# Fitting a minibinder to an Xcc1710-like domain

The chemical problem at this site is that greasy and charged side chains sit close together. A binder has to cover exposed hydrocarbon while also meeting both acids and bases, which are costly to pull out of water without a partner.

The target is an Xcc1710-like domain-containing protein from unclassified Gammaproteobacteria, possibly just one domain of it, and the binder has 79 residues. All structures and binding effects here are computed predictions, not experimental findings.

Target sequence: MKIDIDYNPKGYNKIQGYSAGKIIIAGRDYTSSLILMRSSLISDWPPERHTDMRSEHFSLFLELKPEVLLIGTGRKLEFLNQEITLPLQRASIGCEVMDTGAACRTYNYLVDEGRDVAAALLMIEPSVI

Starting binder: MNEKAEKEFREKFEKLMKKDSPDPSELKEAFYDYLEKVKPDLSSRRVRIKAIAAAADATDKSLSIDEKFERIILLFKYR

The predicted pose of the binder on its target:
Amino acid sequence: MKIDIDYNPKGYNKIQGYSAGKIIIAGRDYTSSLILMRSSLISDWPPERHTDMRSEHFSLFLELKPEVLLIGTGRKLEFLNQEITLPLQRASIGCEVMDTGAACRTYNYLVDEGRDVAAALLMIEPSVI
Amino acid sequence: MNEKAEKEFREKFEKLMKKDSPDPSELKEAFYDYLEKVKPDLSSRRVRIKAIAAAADATDKSLSIDEKFERIILLFKYR
């Protein structure tokens, strides 16, 4: 309801919406962790939870070298072991960790500005009843 | 410790968010002022990214003012 991400006619990826367990990009629903960049998407990124994350999961960014990497940790910001992202910091890749909702909105803002941004996104887990 | 700076920031944030139409420039200024006090060594790029992410939380209508602040402060305290 609240978060509808409009199509951007400029021909780059934008997040159209998100909810628990789902992120909508280019008219498709994604239900697994993913990496999003202006012109590419990598589905089925291995970590499902922040505790699954290891430095190996970020090694692709050493080749892609985005200006900024946003890491969405799910419903809430979760602290990551510094060792996980240290190689990226040493390669001058700006890393920012936040909840997935904030990451989705921040990604859209930066990509609209023409920034070279990547988002590595965990799904928002459903609320515990 | 930054307890005084955080208390001042919370008070300013709460006042801004209780307005009918919170001014985005005032929110941005409040974020930058706080980050400069508690994280003076952050690069300007990182400060800007943290402020954009904080604005995303501040504008999330599904969150109460307290929930917005809790998310924003955690984001700003993260290295």

Binder helix 3 runs across the target's strand residues V68, E96 and M98 and its helical residues R105, T106 and Y109. Binder helix 4 and the tail after it meet the target stretch from R75 to Q82. Each mutant is made from, and compared with, the best design so far, which I call the working design. Mutations always refer to the binder.

## 1. K50->R, A56->P, R71->Q

The predicted outcome for K50->R, A56->P and R71->Q is a large loss of affinity. The mutant cannot be placed reliably, so only the old contacts are known. Binder K50 pairs with target E96, binder A56 makes a backbone hydrogen bond to target R105, and binder R71 pairs with target D99. Proline may distort helix 3, and glutamine gives up a charge, but neither can be singled out.

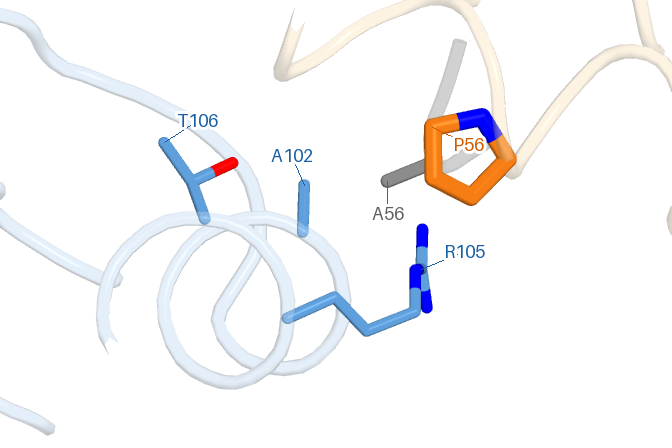
A56->P beside target A102, R105 and T106, with the old side chain gray, the new one orange and target residues blue. These views use one predicted model apiece and draw its polar contacts as dashes; some don't hold up in repeat predictions, and the text doesn't count them.

## 2. R48->L, Y78->I, R79->Y

With R48->L, Y78->I and R79->Y, binding is expected to fall far below the working design. Again there is no trustworthy bound arrangement. Leucine cannot reproduce the salt bridge from binder R48 to target E113. Isoleucine has less reach than binder Y78, which spans target L77, F79 and V97, and the contact of binder R79 with target Q82 is disturbed too. Any of these could matter.

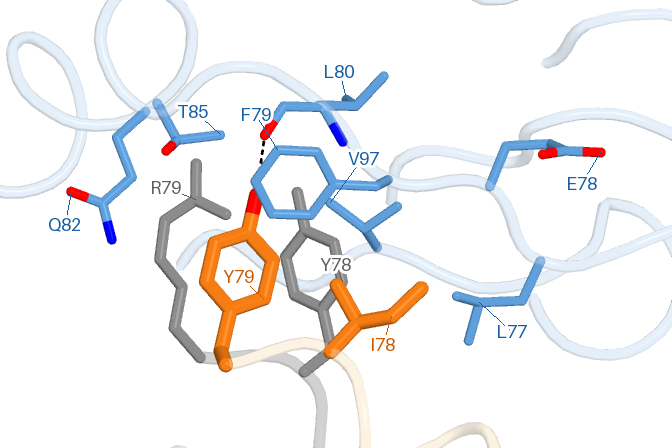
Y78->I and R79->Y near target L77, F79, L80, Q82 and V97.

## 3. R45->D

On a quick pass, R45->D is predicted to help binding. At this helix 3 position, arginine forms a salt bridge with target E67, whereas aspartate forms one with target R115. Binder R48 also lies near that target arginine, so an acid here plausibly eases a crowding of positive charge. D45 joins the working design.

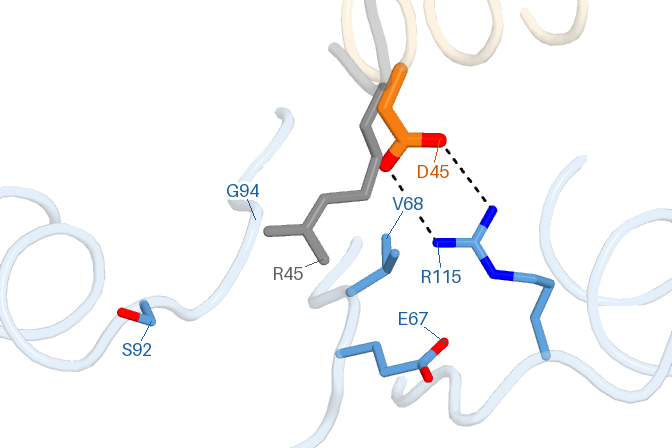
R45->D with target E67, V68 and R115.

## 4. D45->V

D45->V comes out far worse than the working design in the prediction, with no dependable placement on the target. Arginine and aspartate each find an opposite charge from this position, which valine cannot do. My inference is that the spot suits a charged side chain, so D45 stays.

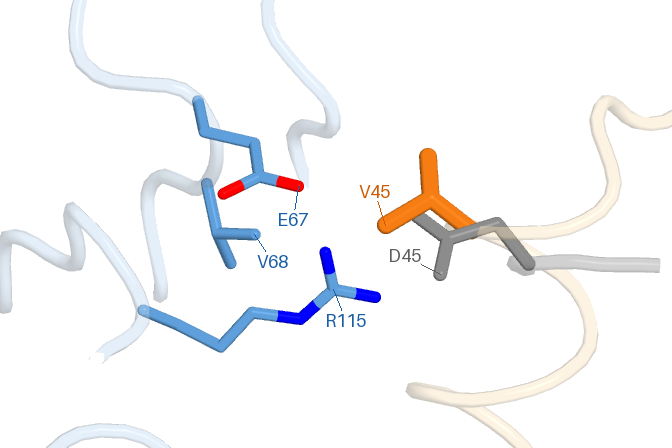
D45->V beside target E67, V68 and R115.

## 5. R46->L, D57->E, R79->K

For R46->L, D57->E and R79->K, the prediction is a large drop in affinity. Binder position 46 trades its salt bridge with target E96 for contact with target G94. Binder E57 reaches target L77 but remains near the like-charged target D99. Binder K79 only grazes target Q82 and Q89, losing the arginine's hydrogen bond to the target L80 backbone.

The whole binder also shifts. It picks up polar contacts with target K76, while binder R71 lets go of target R75 and D99. The new contacts apparently do not repay the losses.

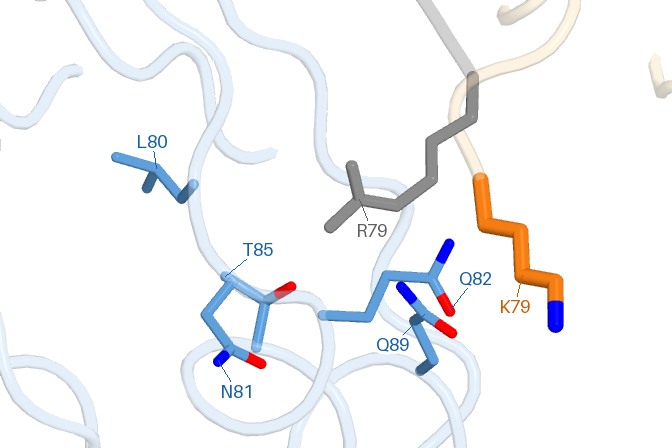
R79->K among target L80, N81, Q82, T85 and Q89.

## 6. K50->M, L74->W, R79->Y

Once K50->M, L74->W and R79->Y are in, binding is expected to decrease sharply. No convincing complex emerges. Methionine cannot keep the salt bridge from binder K50 to target E96. Tryptophan may be too bulky where binder L74 rests against target L77 and F79, and tyrosine may not replace the hold of binder R79 on the target L80 backbone. These remain guesses.

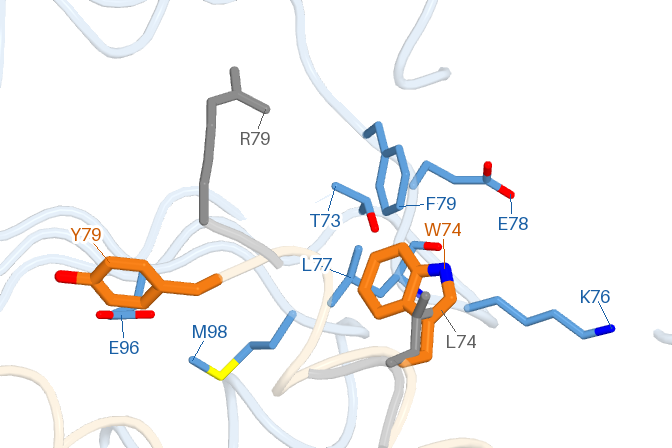
R79->Y and L74->W, laid onto the earlier design's pose, near target L77, F79, E96 and M98.

## 7. A53->S

A53->S looks very harmful to predicted binding. Binder A53, on helix 3, sits against target M98. Serine keeps that contact and adds a hydrogen bond to target T106, so the contacts alone do not explain the drop. Possibly the bond fails to repay stripping water from a hydroxyl beside methionine, and serine is also a poorer helix former. An extra hydrogen bond is not automatically a gain.

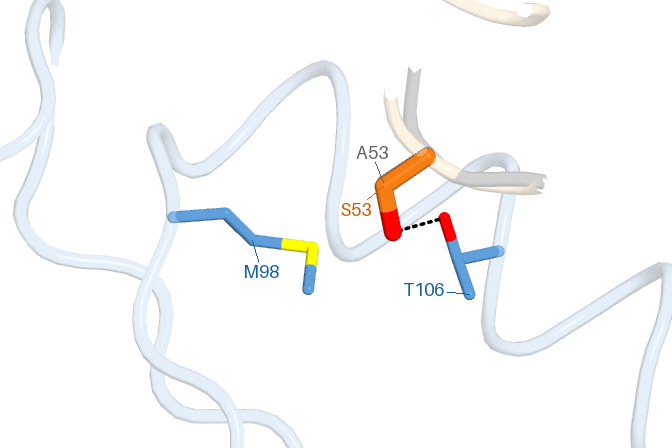
A53->S next to target M98 and T106.

## 8. L75->T

Against the working design, L75->T is predicted to be much worse. The leucine on binder helix 4 lies against target L77, which the shorter threonine hardly reaches. Losing hydrophobic coverage while introducing a hydroxyl is a likely cause.

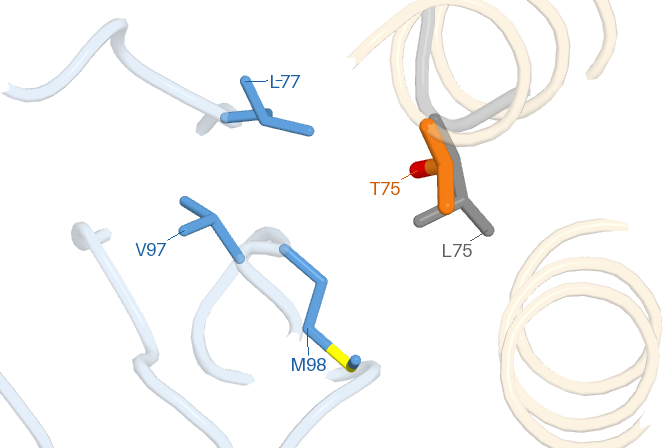
L75->T with target L77, V97 and M98.

## 9. D57->T

The predicted result of D57->T is a gain of affinity. Binder D57 sits near target D99, one acid facing another. Threonine removes that pairing and only brushes target A102, so the benefit probably comes from relieved repulsion. Elsewhere, binder D60 settles against target R105, and binder L75 switches from target L77 to M98. T57 is carried forward alongside D45.

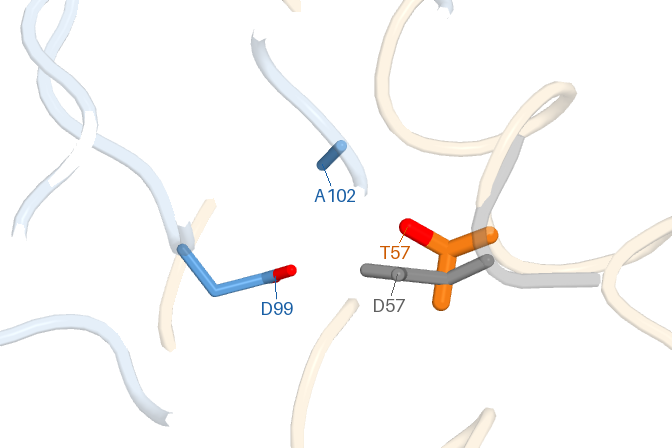
D57->T near target D99 and A102.

## 10. L42->I

With L42->I, binding is expected to stay about level with the working design. Neither side chain makes lasting contact with the target from this binder loop, which fits the lack of effect. L42 is retained.

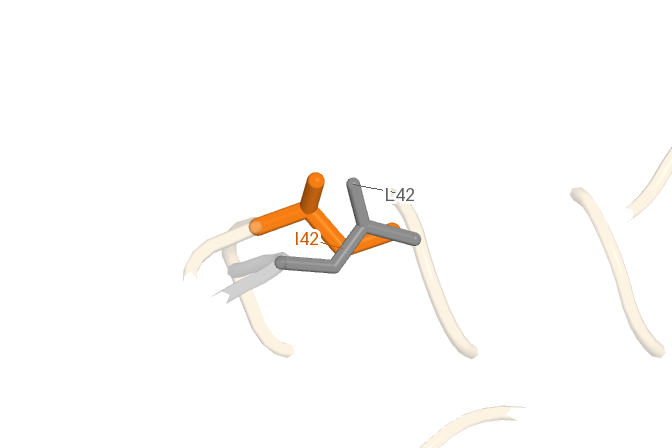
L42->I, with no target residue close enough to draw.

## 11. L75->I

At a glance, L75->I is roughly neutral for predicted binding. Both residues rest against target M98. Isoleucine is beta-branched like threonine, so branching alone is unlikely to explain the threonine result, although the working design has changed since. Hydrophobic bulk seems the more relevant property. L75 stays.

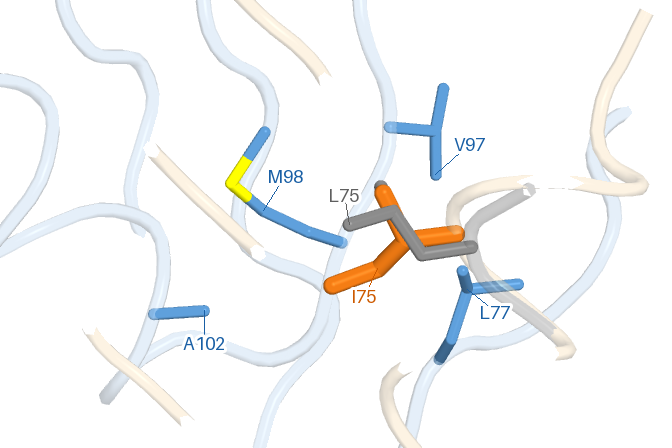
L75->I among target L77, V97, M98 and A102.

## 12. K50->Y, L74->I, L75->H

The combination K50->Y, L74->I and L75->H is predicted to bind far worse than the working design. Binder Y50 still touches target E96, but a hydrogen bond replaces the salt bridge. Binder I74 keeps target L77 and F79, while binder H75 puts a polar ring against target L77 and M98.

Other contacts fall away: binder I49 with target E96, the close fit of binder D60 to target R105, and the hydrogen bond from binder Y78 to the target L80 backbone. The lost charge and the polar ring are both plausible causes.

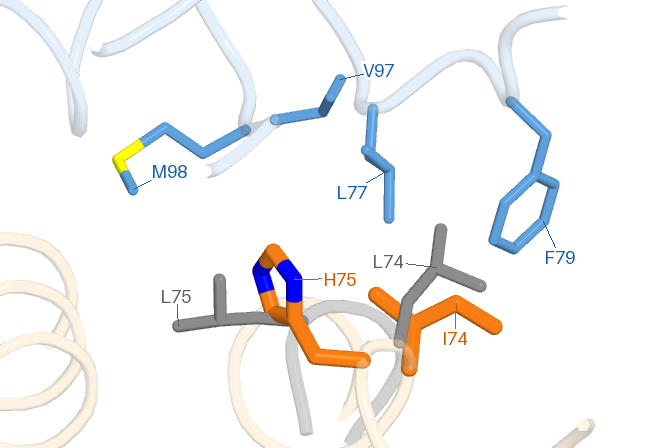
L75->H and L74->I with target L77, F79, V97 and M98.

## 13. S44->P

For S44->P, the prediction is essentially no change in affinity. Neither residue engages the target consistently. This position is at the start of binder helix 3, where proline is generally easier to accommodate than in later turns. The working design keeps serine.

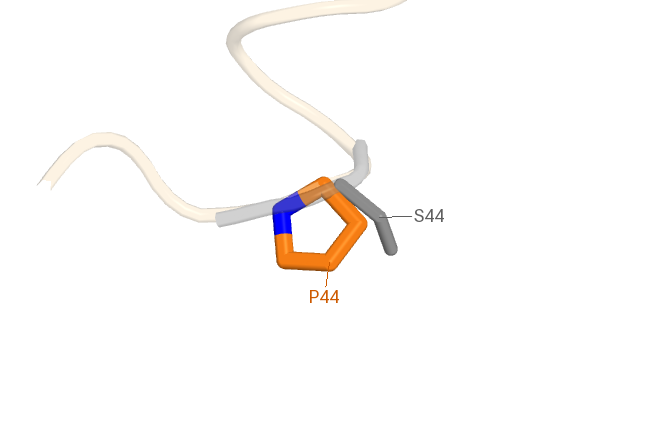
S44->P, with no target residue near enough to be shown.

## 14. R71->K

Once R71->K is made, binding is expected to remain about the same. From binder helix 4, lysine preserves both the salt bridge to target D99 and the hydrogen bond to the target R75 backbone. A long, positive hydrogen-bond donor appears sufficient. With nothing gained, R71 stays.

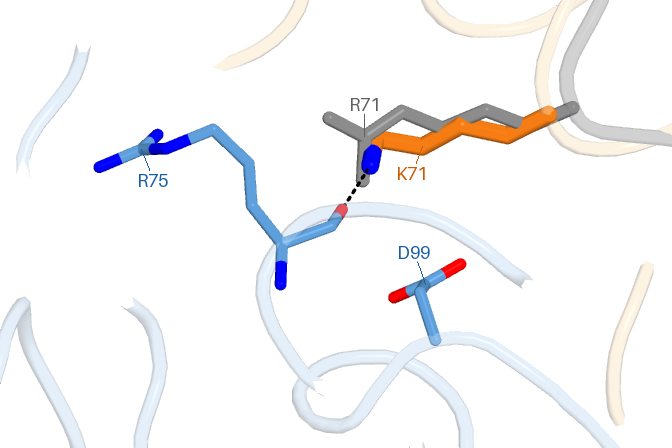
R71->K beside target R75 and D99.

## 15. Y78->W

Y78->W seems to hurt binding in the prediction. Tryptophan keeps target F79 and V97 and spreads onto target L80, Q82 and E96. However, it loses target L77 and the hydrogen bond to the target L80 backbone, and binder I49 loses contact with target E96. Tyrosine's particular shape and hydrogen bonding probably matter more than a larger ring, so it stays.

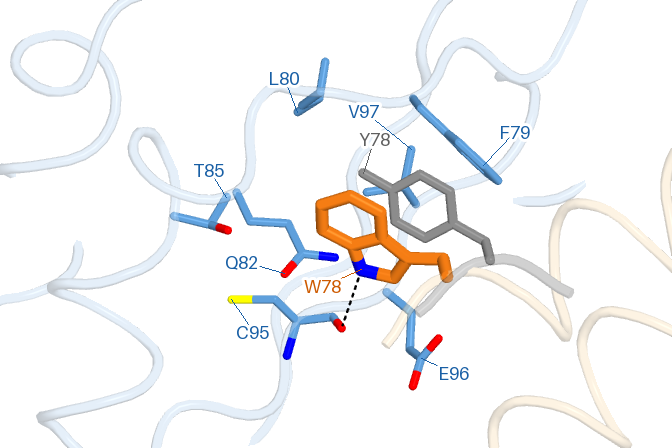
Y78->W with target F79, L80, Q82, E96 and V97.

## 16. R48->Y, L75->W, Y78->V

Compared with the working design, R48->Y, L75->W and Y78->V together are predicted to be far worse. Binder Y48 touches and hydrogen-bonds to target E113 but cannot form a salt bridge. Binder W75 covers target L77 and M98. Binder V78 keeps target L77 and F79 while giving up target V97 and the L80 backbone bond. That fits a preference for tyrosine at 78, though the three effects cannot be separated.

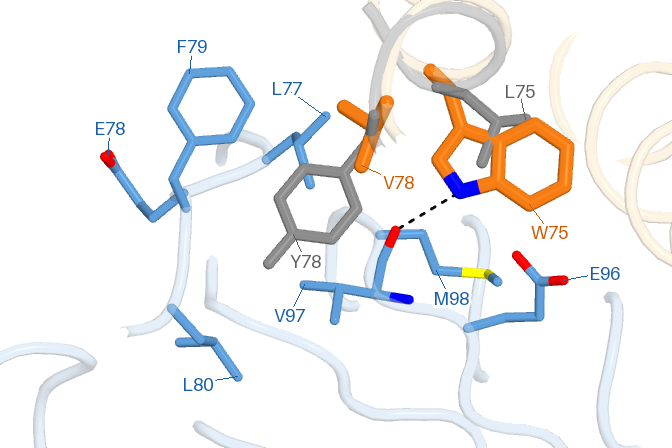
Y78->V and L75->W near target L77, F79, L80, V97 and M98.

## 17. A55->M, A56->T, L74->A

The predicted outcome for A55->M, A56->T and L74->A is a gain of affinity. Binder T56 keeps alanine's contact and backbone hydrogen bond with target R105 and adds another hydrogen bond to it. Binder T57 now bonds to that arginine too, although binder D60 fits against it less closely.

Binder position 55 has no persistent target contact before or after. Binder A74 loses target F79 and scarcely reaches target L77. Better hydrogen bonding around target R105 may outweigh that loss, but no mutation is tested alone. All three are kept.

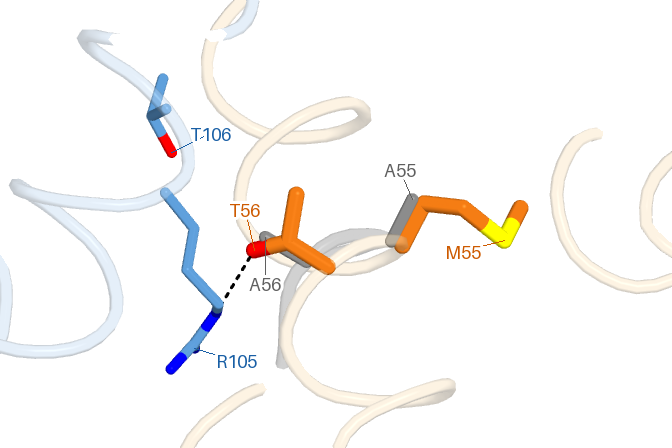
A56->T and A55->M with target R105 and T106.

## The resulting design

The best design overall is mutant 17, carrying R45->D, A55->M, A56->T, D57->T and L74->A. It is predicted to bind far better than the starting binder, and its interface is modelled with confidence.

Final binder: MNEKAEKEFREKFEKLMKKDSPDPSELKEAFYDYLEKVKPDLSSDRVRIKAIAAMTTATDKSLSIDEKFERIIALFKYR

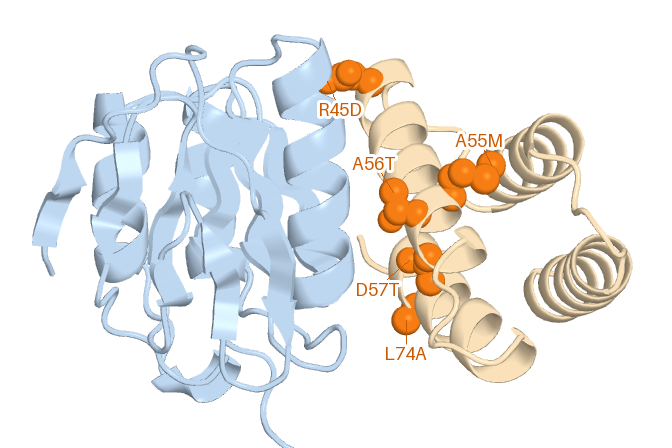
The final complex, with the target pale blue, the binder pale orange and side chains that differ from the start as orange spheres.

## What this target wants from a binder

The predictions favor charges matched to their immediate neighbors. That means an acid at binder 45 facing target R115, a neutral residue such as threonine at 57 near target D99, and arginine or lysine at 71 to pair with that same acid. Binder R46 and K50 meet target E96, R48 meets target E113, and R79 holds the target L80 backbone. These four are sensible to keep, though they are only ever changed alongside other mutations.

Target R105 is served by hydrogen bonds from binder T56 and T57 and a salt bridge from D60. The nonpolar contacts come from binder I49 on target V68, I52 on target Y109, and positions 53 and 75 on target M98. Alanine is preferred to serine at 53, and leucine or isoleucine suits 75. Tyrosine is favored at 78, where it covers target L77, F79 and V97 and bonds to the L80 backbone.

There appears to be some freedom at binder 42 and 44, and alanine at 74 is tolerated in the final combination. The predictions argue against valine at 45, hydroxyls at 53 or 75, an acid at 57 and tryptophan at 78.